# Editing a helical minibinder against a Rhizobium DNA-binding protein

The binder covered a patch of β-strands and adjoining loops on a sigma factor-like helix-turn-helix DNA-binding protein from Rhizobium radiobacter. This surface mixed nonpolar side chains with threonines and charged residues. The binder, 71 residues long, faced it with two helices joined by a loop.

Target sequence: MSLGEVIQFRDGSYDVRAIVDNRYVIRLRNRKTGTETYEIWTSEQRDEFDRNQSRTIDVEDRACQIYERHLGKETYANLGREYGISKERVRQICVRQARKAKAAKG

Starting binder: SERRRLRRRLVERFFERLENVIRGLKRFPKKALARSGSGRLSPEDRREHEKMHEAIERFIDRSLAEIDRLQ

Predicted structure:
């Protein structure tokens, strides 16, 4: 385990400040507020945090893929079948992504 | 061994003290952000936050050096 390596996630980042026996001293930074705090994690807690953050990133990437394919003329029904979700869920995803795209452009 | 027992005691004291300091640190951003009303720390509160962070890092560094001397 490399001390000081910064690990990014959706809402911020963390790095490991110390490893003592089987406990990690974690520095967490909130990206929106710029504030930092510390936590003490076991290896299991660190693994669970990393898994949960990977899942969140994967969900957003999937939503972006669905939206881009819809802009490329694929129907909600086809996307629903391919991604294993209802066409109504696909539509909701696309509406949300369109709002994000509009907000990003200002 | 005696050395191993002493080290174990220092490690537990380190985490006990660290938990207390962390608890205090968590309260500061909450209060400071509430005062500002903007979702961002004021420049003065940011400087104070940085000083607290630096103090914690010095505490960690000193504590680790002490623990490492008993390995």
């Amino acid at each position: 385990m490399s001390l000081g390596e910064v690990i990014q996630f959706r809402d911020g980042s963390y790095d490991v400040r110390a490893i003592v026996d089987n406990r990690y001293v974690i520095r967490l930074r909130n990206r929106k507020t710029g504030t930092e705090t510390y936590e003490i994690w076991t290896s299991e807690q660190r693994d669970e945090f990393d898994r949960n953050q990977s899942r969140t990133i994967d969900v957003e990437d999937r939503a972006c893929q669905i939206y881009e394919r819809h802009l490329g003329k694929e129907t909600y029904a086809n996307l629903g079948r391919e991604y294993g979700i209802s066409k109504e869920r696909v539509r909701q995803i696309c509406v949300r992504q369109a709002r994000k795209a509009k907000a990003a452009k200002g | 061994s005696e050395r191993r027992r002493l080290r174990r005691r220092l490690v537990e004291r380190f985490f006990e003290r660290l938990e207390n300091v962390i608890r205090g640190l968590k309260r500061f951003p909450k209060k400071a952000l509430a005062r500002s009303g903007s979702g961002r720390l004021s420049p003065e509160d940011r400087r104070e936050h940085e000083k607290m962070h630096e103090a914690i890092e010095r505490f960690i560094d000193r504590s680790l050096a002490e623990i490492d001397r008993l390995q």

Nothing here was measured: every structure and outcome was a computed prediction. Each mutant was built from and compared with the best design so far, called the reference. Edits always refer to binder positions.

## L18M

With L18M, the binder was predicted to bind equally well. Leu18, on the first helix, had lain against target Val25 and Ile40. The longer methionine reached target Tyr38 instead, and binder Glu19 lost contact with Ile40. One nonpolar contact may have offset another, and leucine stayed.

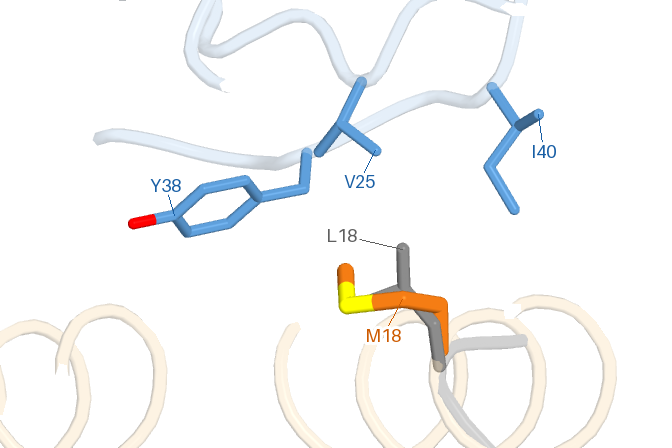
L18M with target Val25, Tyr38 and Ile40, showing the old side chain in gray, the new in orange and the target's residues in blue. Throughout, dashed lines are the polar contacts of just the one model drawn; the discussion ignores those that don't recur across predictions.

## V11W, F15D, H49L and H53F

This mutant came out far behind the reference in the predictions and could not be placed reliably on the target. On the first helix, Val11 had touched target Val20, and Phe15 had covered Val20, Arg23 and Ile40. On the second, both histidines had hydrogen-bonded to the target. Added bulk, a charge beside nonpolar residues or the lost bonds could each have contributed.

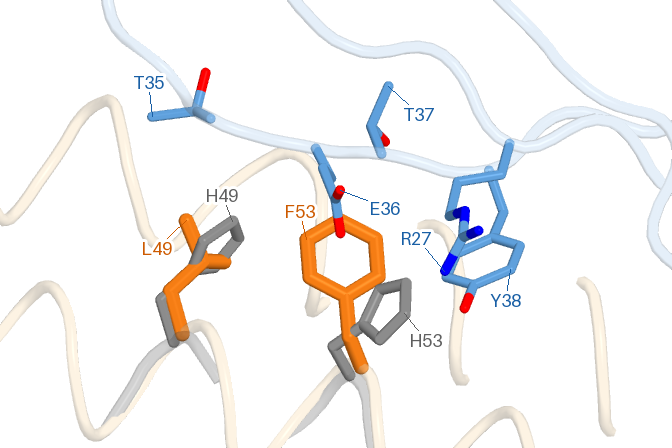
H53F and H49L, laid onto the reference pose, with target Arg27, Glu36 and Tyr38.

## V11W, F15D, L18S and L25K

These edits likely made a far looser binder, again with no dependable modelled position. Leu25 had rested against target Tyr38, and along with Phe15 and Leu18 it became polar or charged, probably spoiling the first helix's greasy face. Both this mutant and the previous one carried V11W and F15D, making that pair suspect, though neither edit was tried alone.

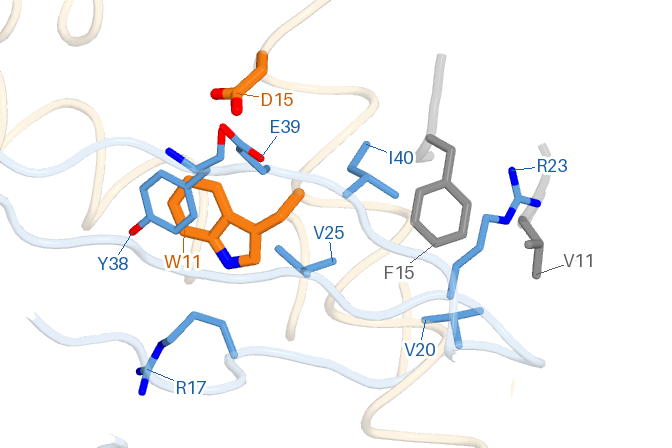
F15D and V11W, laid onto the reference pose, with target Val20, Arg23 and Ile40.

## F14L, E57D, I60E and L64F

Predicted binding moved sharply downward with this set. On the first helix, Leu14 lost the phenylalanine's contact with target Val25. On the second, Asp57 kept the glutamate's bonds to target Arg17 and Tyr38 and added a salt bridge to Arg27, while Phe64 extended from target Ala18 to Val20. Glu60 put a charge near Val25, where isoleucine had made light contact. That charge and the loss at position 14 were plausible causes.

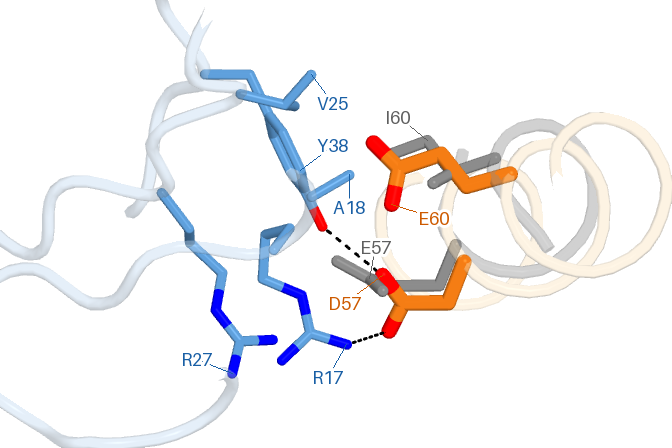
E57D and I60E with target Arg17, Val25, Arg27 and Tyr38.

## F15Y

There was reason to expect neither stronger nor weaker binding from F15Y. The ring still covered target Val20, Arg23 and Ile40, and its new hydroxyl hydrogen-bonded to the backbone of Val20 and Arg23. Such bonds often only repay the cost of shedding water, which may explain the tie. Phenylalanine stayed.

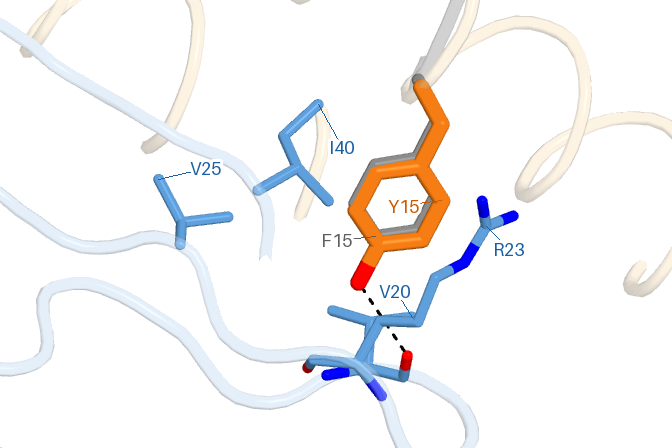
F15Y with target Val20, Arg23 and Ile40.

## F14Y

With F14Y, the binder was predicted to bind worse. Phe14 had leaned against target Val25, whereas tyrosine held no stable contact with the target. Since leucine had also lost this contact, the site seemed to suit a large ring without a polar tip.

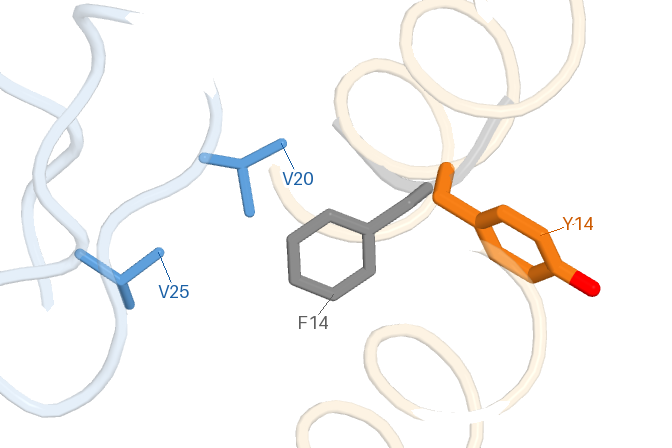
F14Y with target Val20 and Val25.

## P29N

P29N came out ahead of the reference in the predictions. Asparagine, late in the first helix, kept proline's contact with target Thr35 and added a hydrogen bond to the backbone of Glu36, which proline cannot donate. Binder Lys26 also reached target Thr37, binder Leu33 reached Thr35, and binder Arg40 bonded to the backbone of target Arg31. The whole region apparently settled closer, and this mutant became the reference.

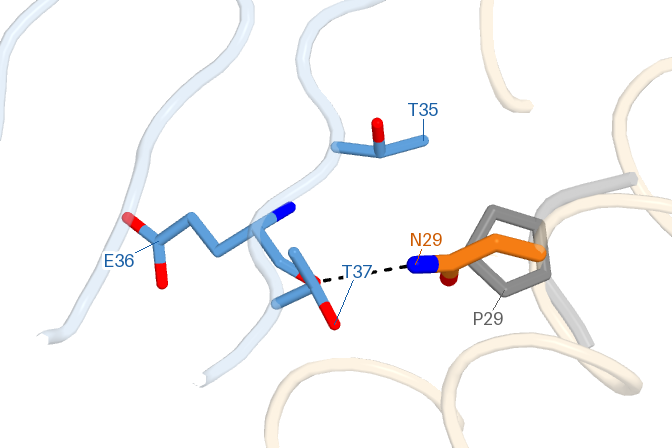
P29N with target Thr35, Glu36 and Thr37.

## E2P, H53V, D68R and R69A

These edits likely made a tighter binder, and all were carried into the new reference. Positions 2, 68 and 69, near the chain ends, had no lasting target contact before or after. His53 had hydrogen-bonded to and pressed against target Arg27 and Tyr38, while valine only grazed that area. The contacts did not explain the gain, and no single edit could be credited.

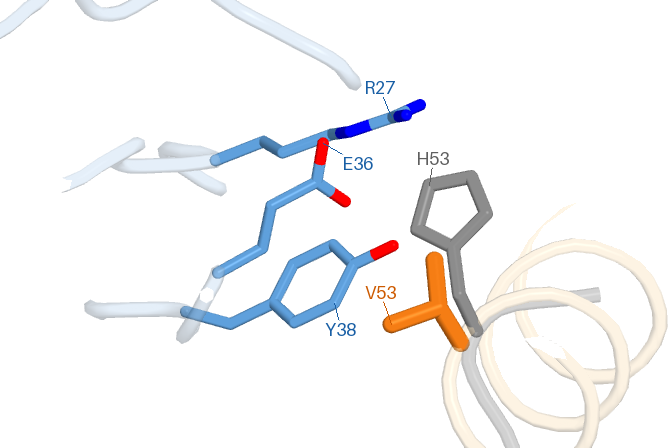
H53V with target Arg27, Glu36 and Tyr38.

## R7Y

R7Y moved predicted binding in neither direction. Arg7, early in the first helix, had formed a salt bridge with target Asp21. Tyrosine lay against the same aspartate and hydrogen-bonded to it, apparently an even trade. Arginine stayed.

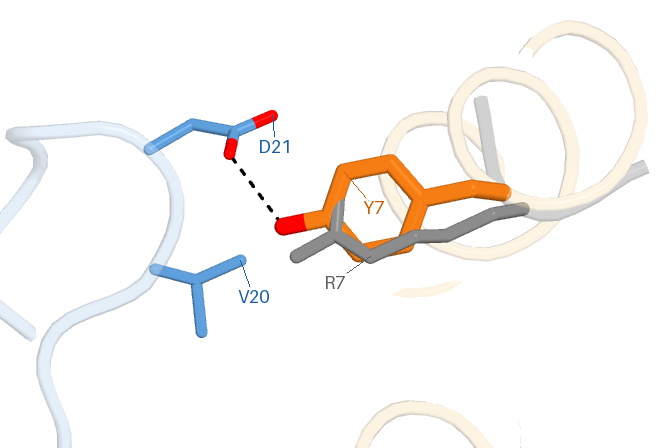
R7Y with target Val20 and Asp21.

## R40E

Binding was expected to be neither stronger nor weaker with R40E. Arg40, in the binder's loop, had bonded to the backbone of target Arg31 and Lys32 and touched Thr33. Glutamate merely brushed Lys32 and Thr33, which suggested that those bonds were worth little. Arginine was retained.

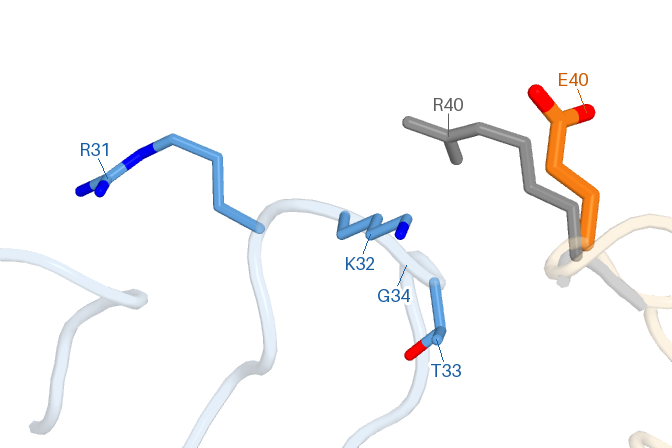
R40E with target Arg31, Lys32 and Thr33.

## L18V, I22Y, K26Y and I56W

With these edits, the binder was predicted to bind worse. Val18 and Trp56 kept their predecessors' partners, the latter being target Tyr38. Tyr22, however, left target Tyr38 and Ile40 for Glu39, and Tyr26 lost the lysine's contact with target Thr37 and salt bridge to Glu39. These first-helix losses offered a plausible explanation, though neither was isolated.

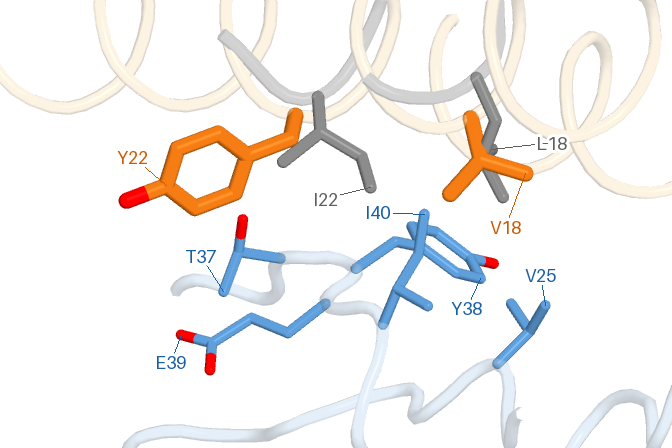
I22Y and L18V with target Val25, Tyr38, Glu39 and Ile40.

## E19F

E19F came out level with the reference in the predictions and was not kept. Glu19 had rested against target Ile40, which phenylalanine only skimmed. A greasier side chain probably offered little without a close fit.

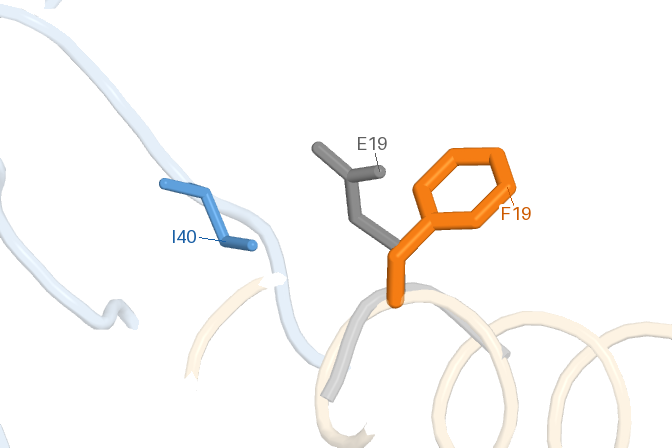
E19F with target Ile40.

## F15L

F15L likely made the binder neither tighter nor looser. Leucine kept target Ile40 but lost Val20 and Arg23, while binder Phe14 picked up Val20. The neighbor may have compensated, so position 15 did not appear to need a ring. The reference was unchanged.

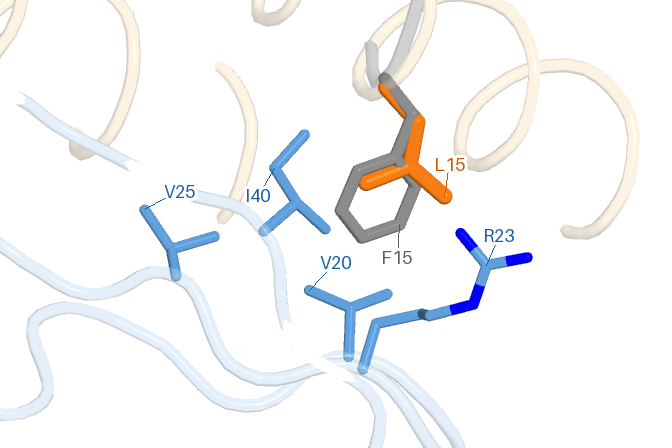
F15L with target Val20, Arg23 and Ile40.

## L64I

Predicted binding held steady with L64I. Both isomers touched target Ala18 from late in the second helix, and binder Glu57 gained a contact with target Arg17. Branching seemed to matter little against so small a partner, and leucine stayed.

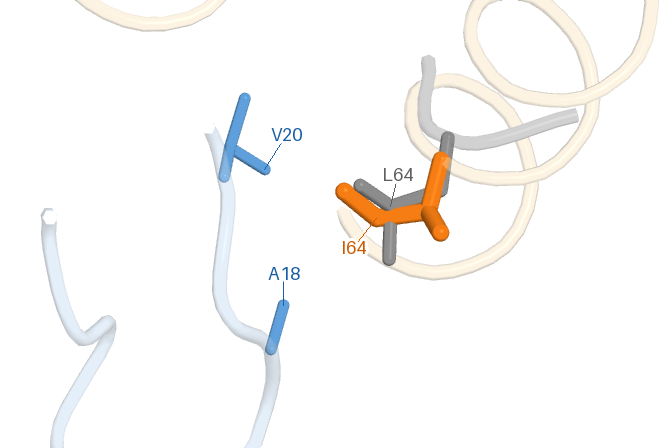
L64I with target Ala18 and Val20.

## L18M, L25T, N29D and R40W

There was reason to expect weaker binding from this mutant. Met18 again shifted to target Tyr38, which Thr25 gave up. Asp29 lost the hydrogen bond to the backbone of target Glu36, and Trp40 lost the arginine's backbone bonds. Binder Lys26 and Leu33 also let go of target Thr37 and Thr35, although binder Arg46 made new backbone bonds. Because L18M and R40E had each been neutral, suspicion fell mainly on the shortened residue 25 and on Asp29, an acid beside an acid.

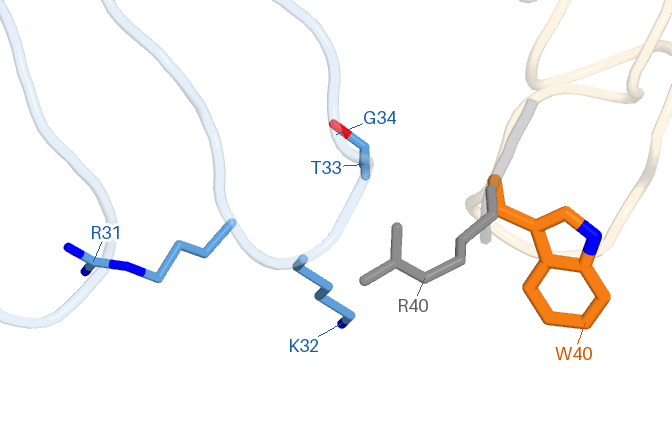
R40W with target Arg31, Lys32 and Thr33.

## E57K

With E57K, the binder was predicted to bind equally well. Glu57 had formed salt bridges with target Arg17 and Arg27 and a hydrogen bond with Tyr38. Lysine lost these and placed a like charge near Arg17. Small shifts elsewhere, including a backbone bond from binder Leu41 to target Thr33, did not clearly explain the tolerance. Glutamate stayed.

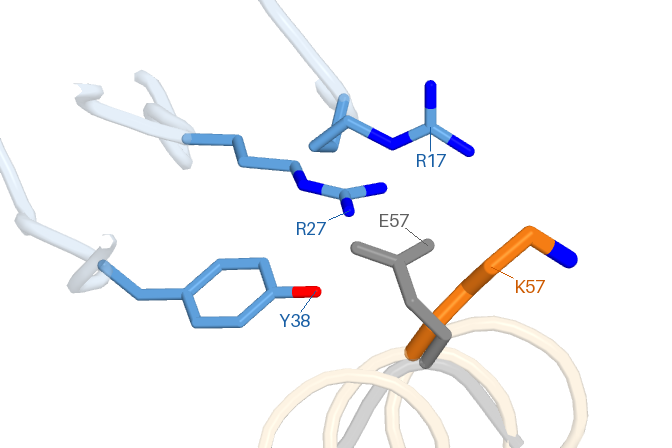
E57K with target Arg17, Arg27 and Tyr38.

## E57M

E57M also came out level with the reference in the predictions and was set aside. Methionine only grazed target Arg17, Arg27 and Tyr38, while the backbone of binder Val53 bonded to Tyr38. Together with the lysine result, this suggested that the salt bridges contributed little overall, perhaps because water competed for the charges.

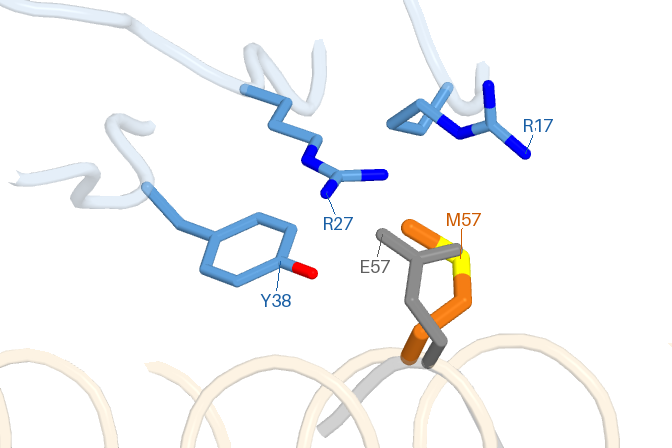
E57M with target Arg17, Arg27 and Tyr38.

## V11L, G39D, R40K and E57I

These edits likely made a looser binder. In the binder's loop, Asp39 gained a salt bridge with target Lys32, and Lys40 kept the backbone bond to Lys32 but not to Arg31. Ile57 lost the glutamate's bonds, Leu11 held target Val20 only faintly, and binder Arg7 parted from target Asp21. As positions 40 and 57 had tolerated other edits, a poor fit at 11 or the loss of flexible Gly39 seemed likelier causes.

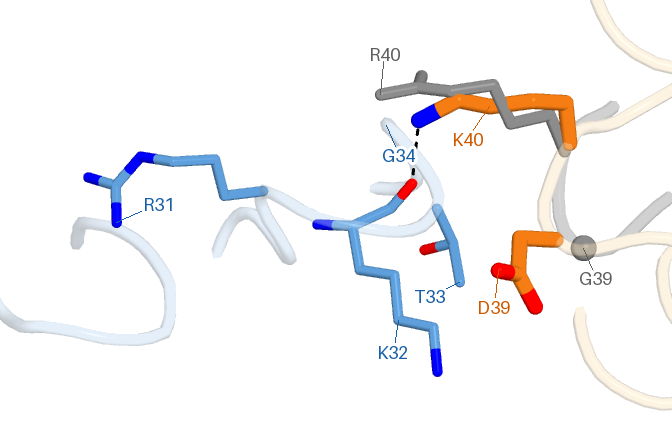
R40K and G39D with target Arg31, Lys32 and Thr33.

## L33Y

L33Y left predicted binding about where it was and was not kept. Leu33, toward the end of the first helix, had touched target Thr33 and Thr35; tyrosine kept only Thr33. Several nearby contacts also lapsed, including that of binder Asn29 with Thr35, suggesting some slack along this edge.

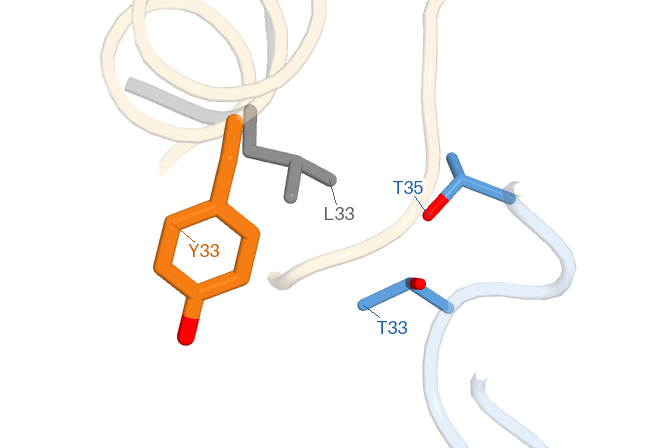
L33Y with target Thr33 and Thr35.

## What the predictions favor on this target

The best design carried E2P, P29N, H53V, D68R and R69A. It was predicted to bind far better than the starting binder, with a confidently modelled interface.

Final binder: SPRRRLRRRLVERFFERLENVIRGLKRFNKKALARSGSGRLSPEDRREHEKMVEAIERFIDRSLAEIRALQ

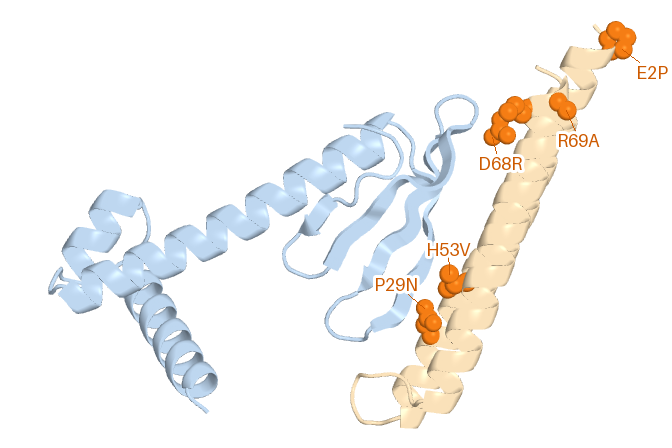
The final complex, with the target pale blue, the binder pale orange and side chains that differ from the start as orange spheres.

The predictions favored a nonpolar helical face over target Val20, Val25, Tyr38 and Ile40. Binder Val11, Phe14, Phe15, Leu18, Ile22 and Leu25 supplied it, with Ile56 and Ile60 also meeting Tyr38 and Leu64 meeting Ala18. Position 14 preferred phenylalanine. There was more freedom at 15 (tyrosine or leucine), 18 (methionine) and 64 (isoleucine).

Beside target Thr35 and Glu36, the clearest single gain came from asparagine at binder position 29, a neutral side chain able to hydrogen-bond to the backbone. Valine at 53 belonged to an improved design, though its own share was unknown. The charged residues at binder positions 7, 40 and 57 could each be replaced without predicted cost.

The predictions argued against tyrosine at 14. More tentatively, because these edits came in groups, they argued against charged or small polar residues on the nonpolar face, larger side chains at 11 and 22, losing Lys26, and an acid at 29.